Side-chain replacements in an antibody Fv against an HTH cro/C1-type domain-containing protein

The starting design was an antibody Fv modelled against an HTH cro/C1-type domain-containing protein from Bacteroidota. Every structure and binding outcome described here was predicted by computer, and none was measured.

Target: MKKEDLPQEPGALSRLTRELCYVKNEDGKYETALSKGWDIKKEALDSAWVEVNDRVEEARKAVANGEKSPVYYFMELNLMDLAVLSGYTGFFVFFIKRHLKPSVFSSLSDKKLEKYAKAFDITVDELKNFKG

Starting design: VH: QVQLTESGPGLVAPSQSLSITCTVSGFSLTERLVHWVRQPPGKGLEWLVVILPNGIAFYNSALKSRLSISKDNSKSQVFLKMNSLQTDDTAMYYCARGITMQYWGQGTTLTVSS VL: DIELTQSPATLSVTPGDSVSLSCRASQSVYPYLHWYQQKSHESPRLLIKYASMRVSGIPSRFSGSGSGTDFTLSINSVETEDFGMYFCQQSFFAPFTFGGGTKLEIK

Here is the predicted structure of the unmutated complex.
């Protein structure tokens, strides 16, 4: 999937695009897994989702313990790495890394919070008030 | 202000095909995904399909052979087409926006009857 | 497909009671489990998303919990406007199925 094919709606799109993966067909060309069916690859995909669930739970705990900001949790929840989130928000990766610290996050302006909220498909209040 | 409104023919004969339209406002179809969900009278909710901003769709596997979804971003409209209608396709049809379906239309009733 | 089993099918209570509604998934879906309320002749209303996150504007008497396959919607001190149908729904893997619902009714 090309970057221009990625829509601006995060969350379900990140989950759904992770269900799209390139596979080599019998002619030696790449095509998406959705075009070939999922029976054999479903088990491998199910194992990856268990790992995703574990990462999301660890991120929730990190927010609850005051170790990470809500940005960290919603990145894991929406299957976004720093580069993807940078594309959705317009922030450079360096600044996003700083926003993962609770003290930096608590001082973010409403305008910056709105960019994250839009990227995560939640409200600013939901973002600000997430405690793990 | 986010709003979704469904429209359709109301009454259709069995074996016919139909198109139900979801007209949206307050957001762009290039930015947000839209689901279709139906509810037969007195019964629960059945998820049908989602269309992503880039046009990729995921279908309920049991209904995939009879359903197709498309959209017109410039008209802010999403179209659900159903072939080979049966009486048990009688239901309220809703469109809903977002990963977690926070915004819903009021629904449109489809009755499939001779 | 992931099946969601809601219990009980009907729950009869008096306003002021505290209640818990159950949703069990046929496989792990945490945290991609959501709760909706539907009153007669209305569209569904999202209450809780991602197992425990209350949607903006939803009263604090509603809360969600659970992990893995077992999820609970709790209503502290049920009010008269809370009577209706409650559905769980998973967005872990397509098709994004709903549970069969729990009817919360006045005793």
């Amino acid at each position: 999937m090309k970057k221009e094919d990625l829509p601006q709606e995060p969350g379900a799109l990140s989950r759904l695009t992770r269900e799209l993966c390139y596979v080599k067909n019998e002619d030696g060309k790449y095509e998406t897994a959705l075009s070939k069916g999922w029976d054999i690859k479903k088990e491998a995909l199910d194992s990856a989702w268990v790992e995703v669930n574990d990462r999301v739970e660890e991120a929730r705990k990190a927010v609850a313990n005051g170790e990470k900001s809500p940005v960290y949790y919603f990145m894991e929840l929406n299957l976004m790495d720093l580069a993807v989130l940078s594309g959705y928000t317009g922030f450079f990766v360096f600044f996003i890394k700083r926003h993962l610290k609770p003290s930096v996050f608590s001082s973010l302006s409403d305008k910056k919070l709105e960019k994250y909220a839009k990227a995560f498909d939640i409200t600013v209040d939901e973002l600000k008030n997430f405690k793990g | 202000q986010v709003q979704l409104t469904e429209s359709g023919p109301g009454l259709v004969a069995p074996s016919q095909s139909l198109s139900i339209t979801c007209t949206v406002s307050g957001f762009s179809l290039t930015e947000r995904l839209v689901h279709w969900v139906r509810q037969p009278p007195g019964k629960g909710l059945e998820w049908l399909v989602v269309i992503l901003p880039n046009g990729i769709a995921f279908y309920n596997s049991a209904l995939k052979s009879r359903l197709s979804i498309s959209k017109d971003n410039s008209k802010s409209q999403v179209f659900l087409k159903m072939n080979s209608l049966q009486t048990d396709d009688t239901a309220m049809y809703y469109c809903a926006r977002g990963i977690t379906m926070q915004y819903w239309g009021q629904g449109t009733t489809l009755t499939v009857s001779s | 497909d992931i099946e969601l089993t809601q219990s009980p099918a009907t729950l009869s209570v008096t306003p002021g009671d505290s209640v818990s509604l159950s949703c069990r998934a046929s496989q792990s879906v945490y945290p991609y489990l959501h709760w909706y309320q539907q009153k007669s002749h209305e569209s569904p209303r999202l209450l809780i998303k991602y197992a425990s996150m209350r949607v903006s504007g939803i009263p604090s008497r509603f809360s969600g919990s659970g992990s893995g396959t077992d999820f609970t919607l709790s209503i502290n001190s049920v009010e008269t406007e809370d009577f209706g149908m409650y559905f769980c729904q998973q967005s872990f893997f397509a098709p994004f199925t709903f549970g069969g619902g729990t009817k919360l009714e006045i005793k």

Residues are numbered sequentially along each chain. Binder residues are marked heavy or light, and all others belong to the target.

On the heavy side, heavy Glu31 formed a salt bridge with Lys118, while heavy Arg32 and heavy Arg97 paired with Asp121. Heavy Leu33, Leu52, Phe58 and Ile99 lay against the target's N-terminal stretch. Light Tyr30 hydrogen-bonded to Asn53 and Glu57, light Phe92 rested on Trp49, and light Tyr32 and Tyr50 met Leu77. Light Met53 covered Phe74 and Phe130, and light Lys49 and Ser56 engaged Glu126.

Each variant was made from, and compared with, the best design up to that point, called the parent sequence.

Variant 1. Heavy Arg32Tyr, in CDR-H1, raised computed binding. The arginine had formed a salt bridge with Asp121, whereas the tyrosine only grazed Lys118 and Asp121. These contacts did not explain the gain, although removing a positive charge near Lys118 may have helped. The tyrosine was carried forward.

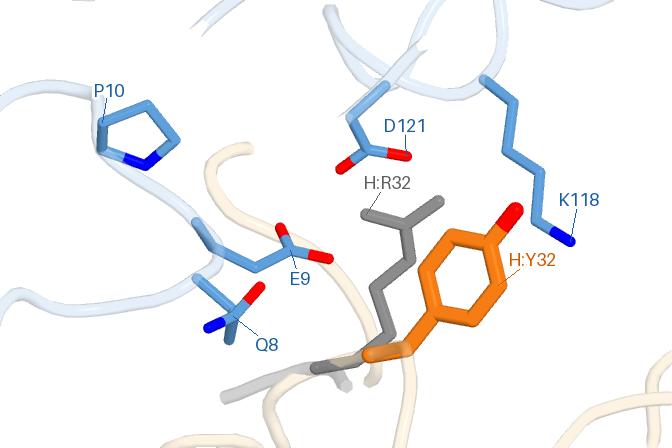
Heavy Arg32Tyr near Lys118 and Asp121, with the old side chain gray, the new one orange and target residues blue. Each close-up shows one of several predicted models, with close polar atoms joined by dashes; some don't hold up in repeat predictions, and the text doesn't count them.

Variant 2. Light Tyr30Phe, in CDR-L1, scored below the parent sequence. The tyrosine had hydrogen-bonded to Glu57 and made a backbone hydrogen bond to Asn53. Phenylalanine, which lacks the hydroxyl, merely brushed Asn53 in a shifted pose. The hydroxyl probably helped position this loop, and tyrosine was retained.

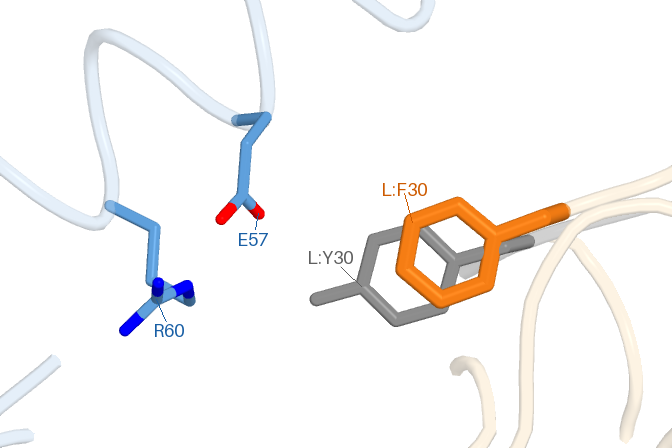
Light Tyr30Phe with target residues Glu57 and Arg60.

Variant 3. Heavy Ile99Lys, in CDR-H3, was superior by the score. In the parent sequence, the isoleucine made a backbone hydrogen bond to Asp121. Lysine preserved it and added a hydrogen bond to Asn78, while the pose moved and light Phe93 left Leu45. A long side chain ending in a hydrogen-bond donor seemed to suit this polar spot, and it was kept.

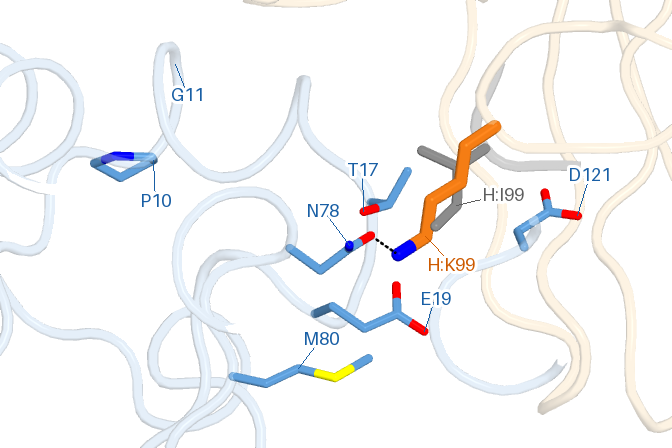
Heavy Ile99Lys with target residues including Asn78, Met80 and Asp121.

Variant 4. With light Ser56Lys, in CDR-L2, computed binding went down. The serine had fitted against Glu126, hydrogen-bonding to it and to Thr123. Lysine made only glancing contact with Asp125 and Glu126. Although its charge complemented theirs, it apparently could not replace the close bonds of a small hydroxyl side chain, so serine stayed.

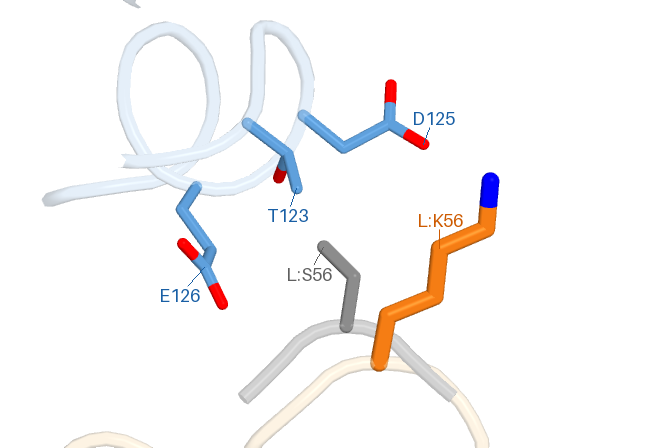
Light Ser56Lys beside Thr123, Asp125 and Glu126.

Variant 5. Heavy Phe58Leu and Gly98Leu, combined with light Tyr30Glu and Phe93Tyr, scored far below the parent sequence. Previously, heavy Phe58 had rested on Leu16, heavy Gly98 had skimmed Asp121, light Tyr30 had bonded to Asn53 and Glu57, and light Phe93 had lain on Ala12 and Arg15. The variant could not be placed reliably on the target, so its contacts were unknown. Charge repulsion near Glu57 or crowding at the former glycine were possible causes. The set was discarded.

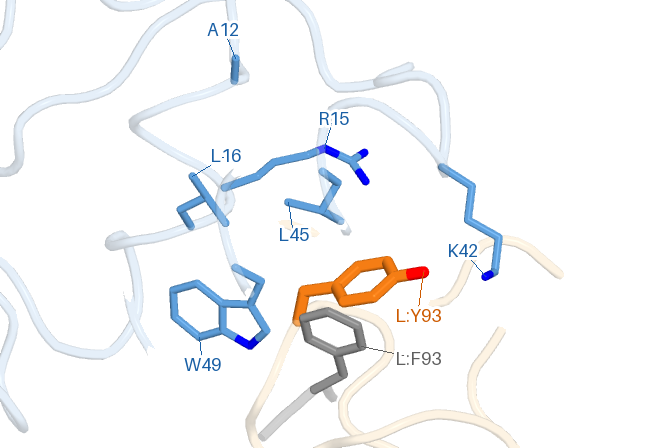
Light Phe93Tyr with target residues including Ala12, Arg15 and Leu16.

Variant 6. Heavy Tyr32Gln and Lys99Ile, with light Arg54Ser and Ala94Asn, sent computed binding sharply down. The Fv adopted a different pose. Heavy Gln32 lost the tyrosine's packing on Lys118 and Asp121, and heavy Ile99 lay against Asn78 and Leu79 without the lysine's hydrogen bonds. Light Ser54 gained hydrogen bonds to Glu126, and light Asn94 reached Trp49. Undoing earlier gains may have outweighed these additions, but no single cause was isolated. None was kept.

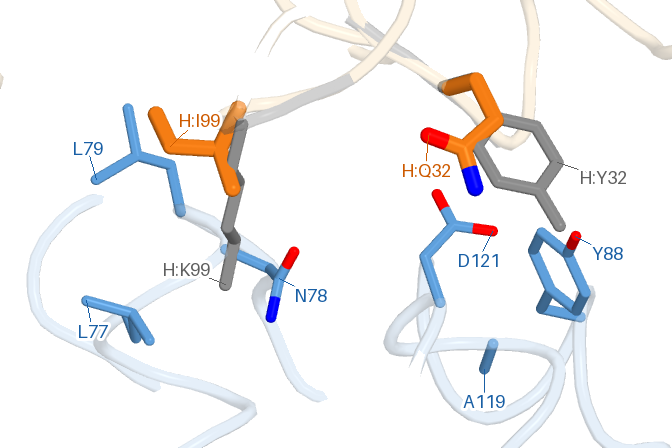
Heavy Lys99Ile and Tyr32Gln near Asn78, Leu79, Tyr88 and Asp121, with the old binder laid onto the new pose.

Variant 7. Light Phe93Met, in CDR-L3, scored about level with the parent sequence. The ring had packed against Ala12 and Arg15, while the methionine, after a shift in pose, scarcely reached Pro7. That packing therefore appeared dispensable. The parent sequence was unchanged.

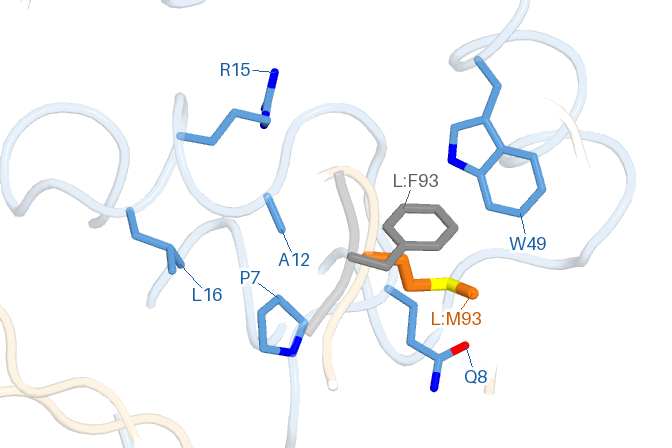
Light Phe93Met with target residues including Pro7, Ala12 and Arg15.

Variant 8. Light Tyr32Asp, in CDR-L1, was far inferior by the score. The tyrosine had both covered Leu77 and hydrogen-bonded to its backbone. Aspartate instead formed salt bridges with Arg15 and Arg18. As the pose shifted, the heavy chain gained packing on Leu16 and Leu20 but lost contacts with Lys118, Asp121 and Asn78. The new charge pairs seemed a poor exchange for a ring that served both the nonpolar side chain and the polar backbone of Leu77. Tyrosine remained.

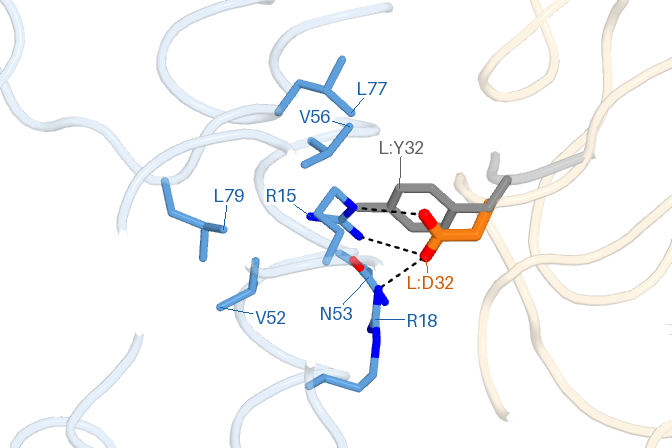
Light Tyr32Asp with target residues including Arg15, Arg18 and Leu77.

Variant 9. Computed binding fell with light Pro31Met, in CDR-L1. Proline had contacted Val56, and methionine extended this to Asn53 and Leu77. However, the pose shifted, light Tyr30 traded its hydrogen bonds for packing on Trp49 and Asn53, and light Tyr32 lost its packing on Leu77. The longer side chain may have gained contact at its neighbours' expense, and it was dropped.

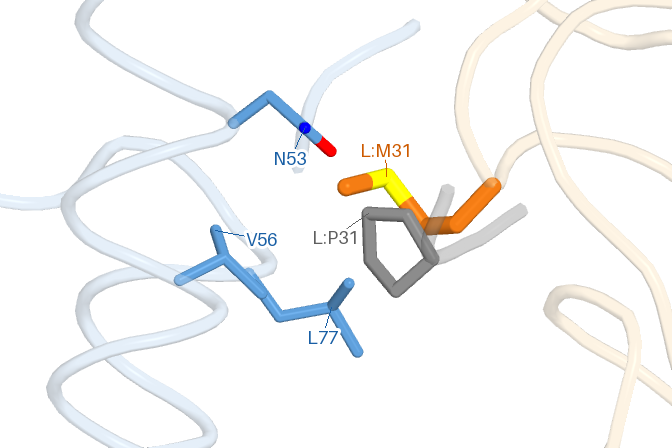
Light Pro31Met with Asn53, Val56 and Leu77.

Variant 10. Heavy Leu52Tyr and Phe58Ser, together with light Tyr50Trp, left computed binding essentially unchanged. Heavy position 52 went from grazing Thr17 to packing on Gln8 and Glu9, and heavy position 58 exchanged Leu16 for a hydrogen bond to the Glu4 backbone. Light Trp50 spread beyond Leu77 onto Phe74 and Ile122. In the shifted pose, heavy Arg97 also regained its salt bridge with Asp121. Gains and losses may have cancelled, and the parent sequence stood.

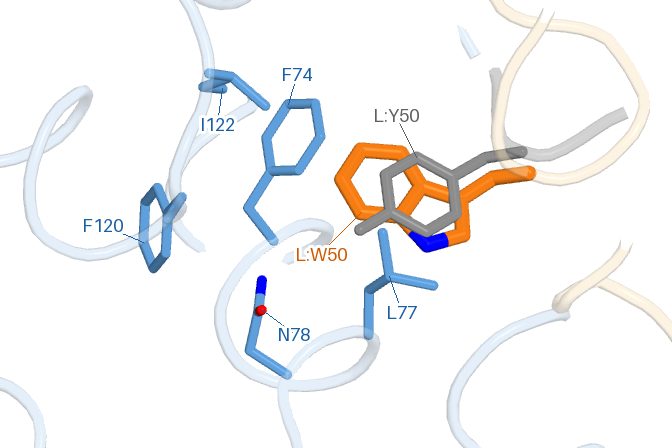
Light Tyr50Trp with target residues including Phe74, Leu77 and Ile122.

Variant 11. Heavy Leu33Arg, with light Pro31Val and Ala94Tyr, scored above the parent sequence. Heavy position 33 had no consistent contact before or after. Light Val31 gave up the proline's packing on Val56 and only brushed Leu77, while light position 94 exchanged a faint contact with Arg15 for one with Asp5. The pose moved, and light Tyr30 packed on Asn53 but lost its hydrogen bonds, which were thus not essential in every setting. The contacts offered no clear explanation for the gain. All three replacements were carried forward.

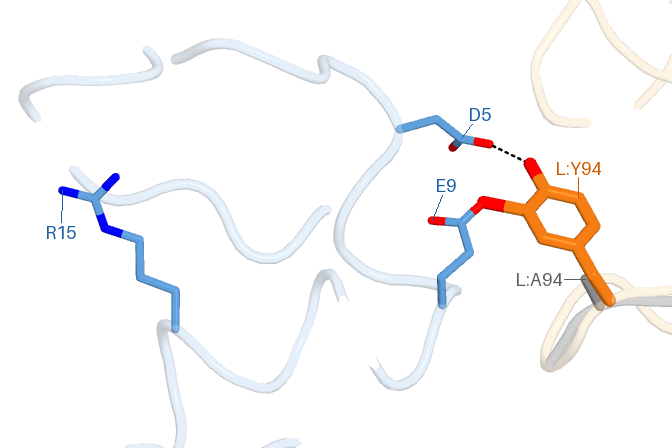
Light Ala94Tyr with Asp5, Glu9 and Arg15.

Variant 12. Light Tyr30Phe, Val31Phe and Phe92Arg together lowered computed binding greatly. Light Phe30 kept Trp49 and Asn53 and added Val50, light Phe31 spread over Asn53, Val56 and Leu77, and light Arg92 still lay on Trp49. New contacts with Lys3 and Gln8 appeared elsewhere, so lost contact did not account for the drop. Bulk at light position 31 or a charge against Trp49 may have contributed, as may light Tyr30Phe, which had already scored lower alone. The set was rejected.

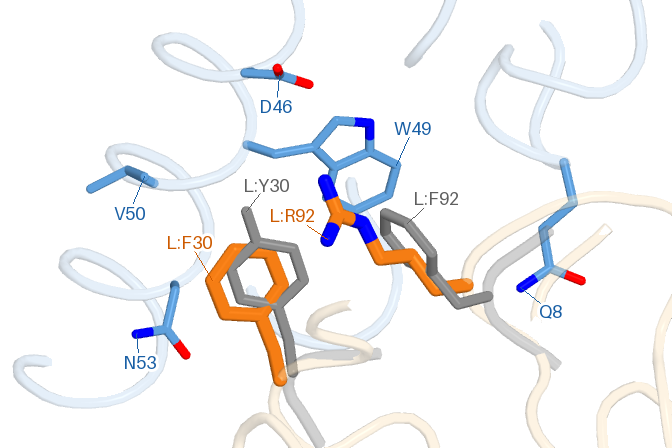
Light Tyr30Phe and Phe92Arg with target residues including Trp49, Val50 and Asn53.

Variant 13. Heavy Tyr32Pro and Leu52Phe, with light Ser91Asp, proved far inferior by the score. The Fv sat in a different pose, where heavy Pro32 lacked the tyrosine's packing on Lys118 and only skimmed Asp121. Heavy position 52, previously without a stable contact, now met Asn78 and Leu79. Light position 91 had no stable contact in either form. Proline may have distorted CDR-H1, or the aspartate may have been poorly accommodated. Nothing was carried forward.

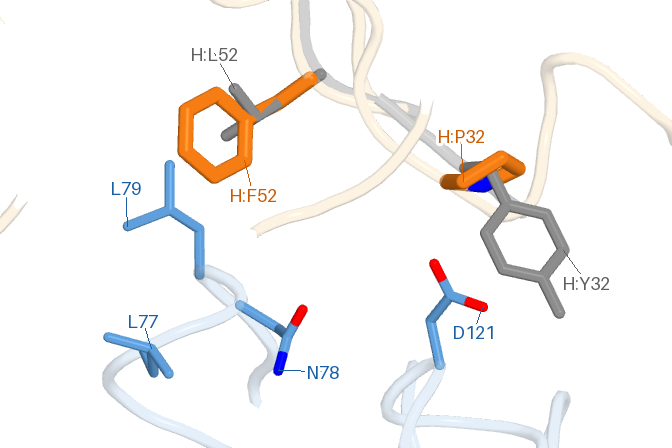
Heavy Leu52Phe and Tyr32Pro near Asn78, Leu79 and Asp121, with the old binder laid onto the new pose.

Variant 14. With heavy Glu31Trp and light Leu33Phe, Phe92Leu and Phe93Ile, computed binding went up. Heavy Trp31 gave up the salt bridge with Lys118 but kept packing on it and reached Tyr88. Light Leu92 maintained contact with Trp49, light Ile93 left Pro10, and light position 33 still had no consistent contact. The pose shifted, adding light Tyr32 against Trp49 and removing the packing of heavy Lys99 on Asp121. A broad ring plausibly suited Tyr88 and the hydrocarbon stem of Lys118, although its effect was not isolated. All four were kept.

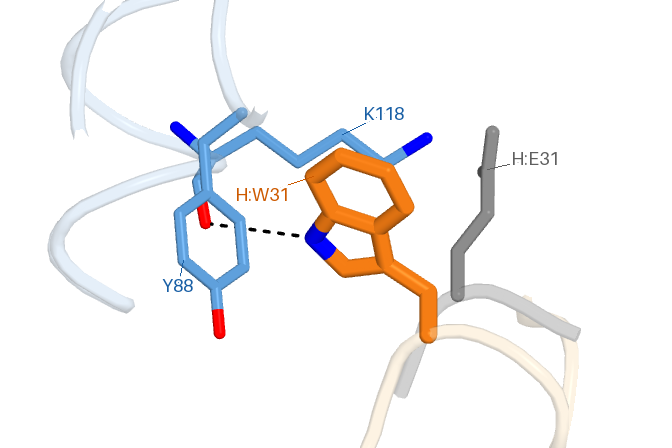
Heavy Glu31Trp with Tyr88 and Lys118.

Variant 14 was the best design overall. It scored far above the starting design, and its interface was predicted with confidence. It carried heavy Glu31Trp, Arg32Tyr, Leu33Arg and Ile99Lys, and light Pro31Val, Leu33Phe, Phe92Leu, Phe93Ile and Ala94Tyr. In this model, heavy Arg33 formed a salt bridge with Glu9 that had not been evident when the arginine was introduced.

Final design: VH: QVQLTESGPGLVAPSQSLSITCTVSGFSLTWYRVHWVRQPPGKGLEWLVVILPNGIAFYNSALKSRLSISKDNSKSQVFLKMNSLQTDDTAMYYCARGKTMQYWGQGTTLTVSS VL: DIELTQSPATLSVTPGDSVSLSCRASQSVYVYFHWYQQKSHESPRLLIKYASMRVSGIPSRFSGSGSGTDFTLSINSVETEDFGMYFCQQSLIYPFTFGGGTKLEIK

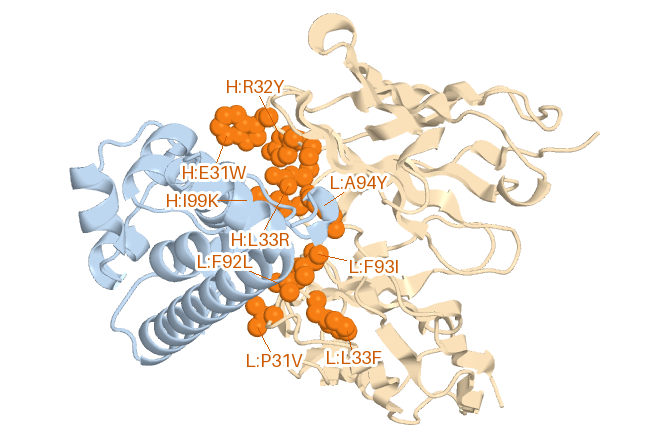
The final complex, with the target pale blue, the binder pale orange and side chains that differ from the start shown as orange spheres.

On the heavy side, the predictions favored aromatic residues at positions 31 and 32 against Tyr88, Lys118 and Asp121, and a lysine at position 99 to hydrogen-bond with Asn78. Heavy Arg97 and Arg33 supplied positive partners for Asp121 and Glu9. Of these residues, only heavy Tyr32 and Lys99 were tested as single replacements.

On the light side, the predictions favored covering Trp49, Phe74 and Leu77 with aromatic or nonpolar side chains: tyrosines at positions 30, 32 and 50, methionine at 53 and leucine at 92. Light Tyr32 also bonded to the Leu77 backbone. Thr123 and Glu126 were best served by the small, hydrogen-bonding light Ser56, with light Lys49 pairing with Glu126. Light position 93 appeared tolerant, and contacts with the target's N-terminal stretch changed readily.

The predictions argued against aspartate at light position 32, lysine at light 56, phenylalanine at light 30 and a large side chain at light 31. Extra packing or new salt bridges were not enough to raise computed binding in variants that also disturbed the contacts around Leu77, Asn78 and Asp121.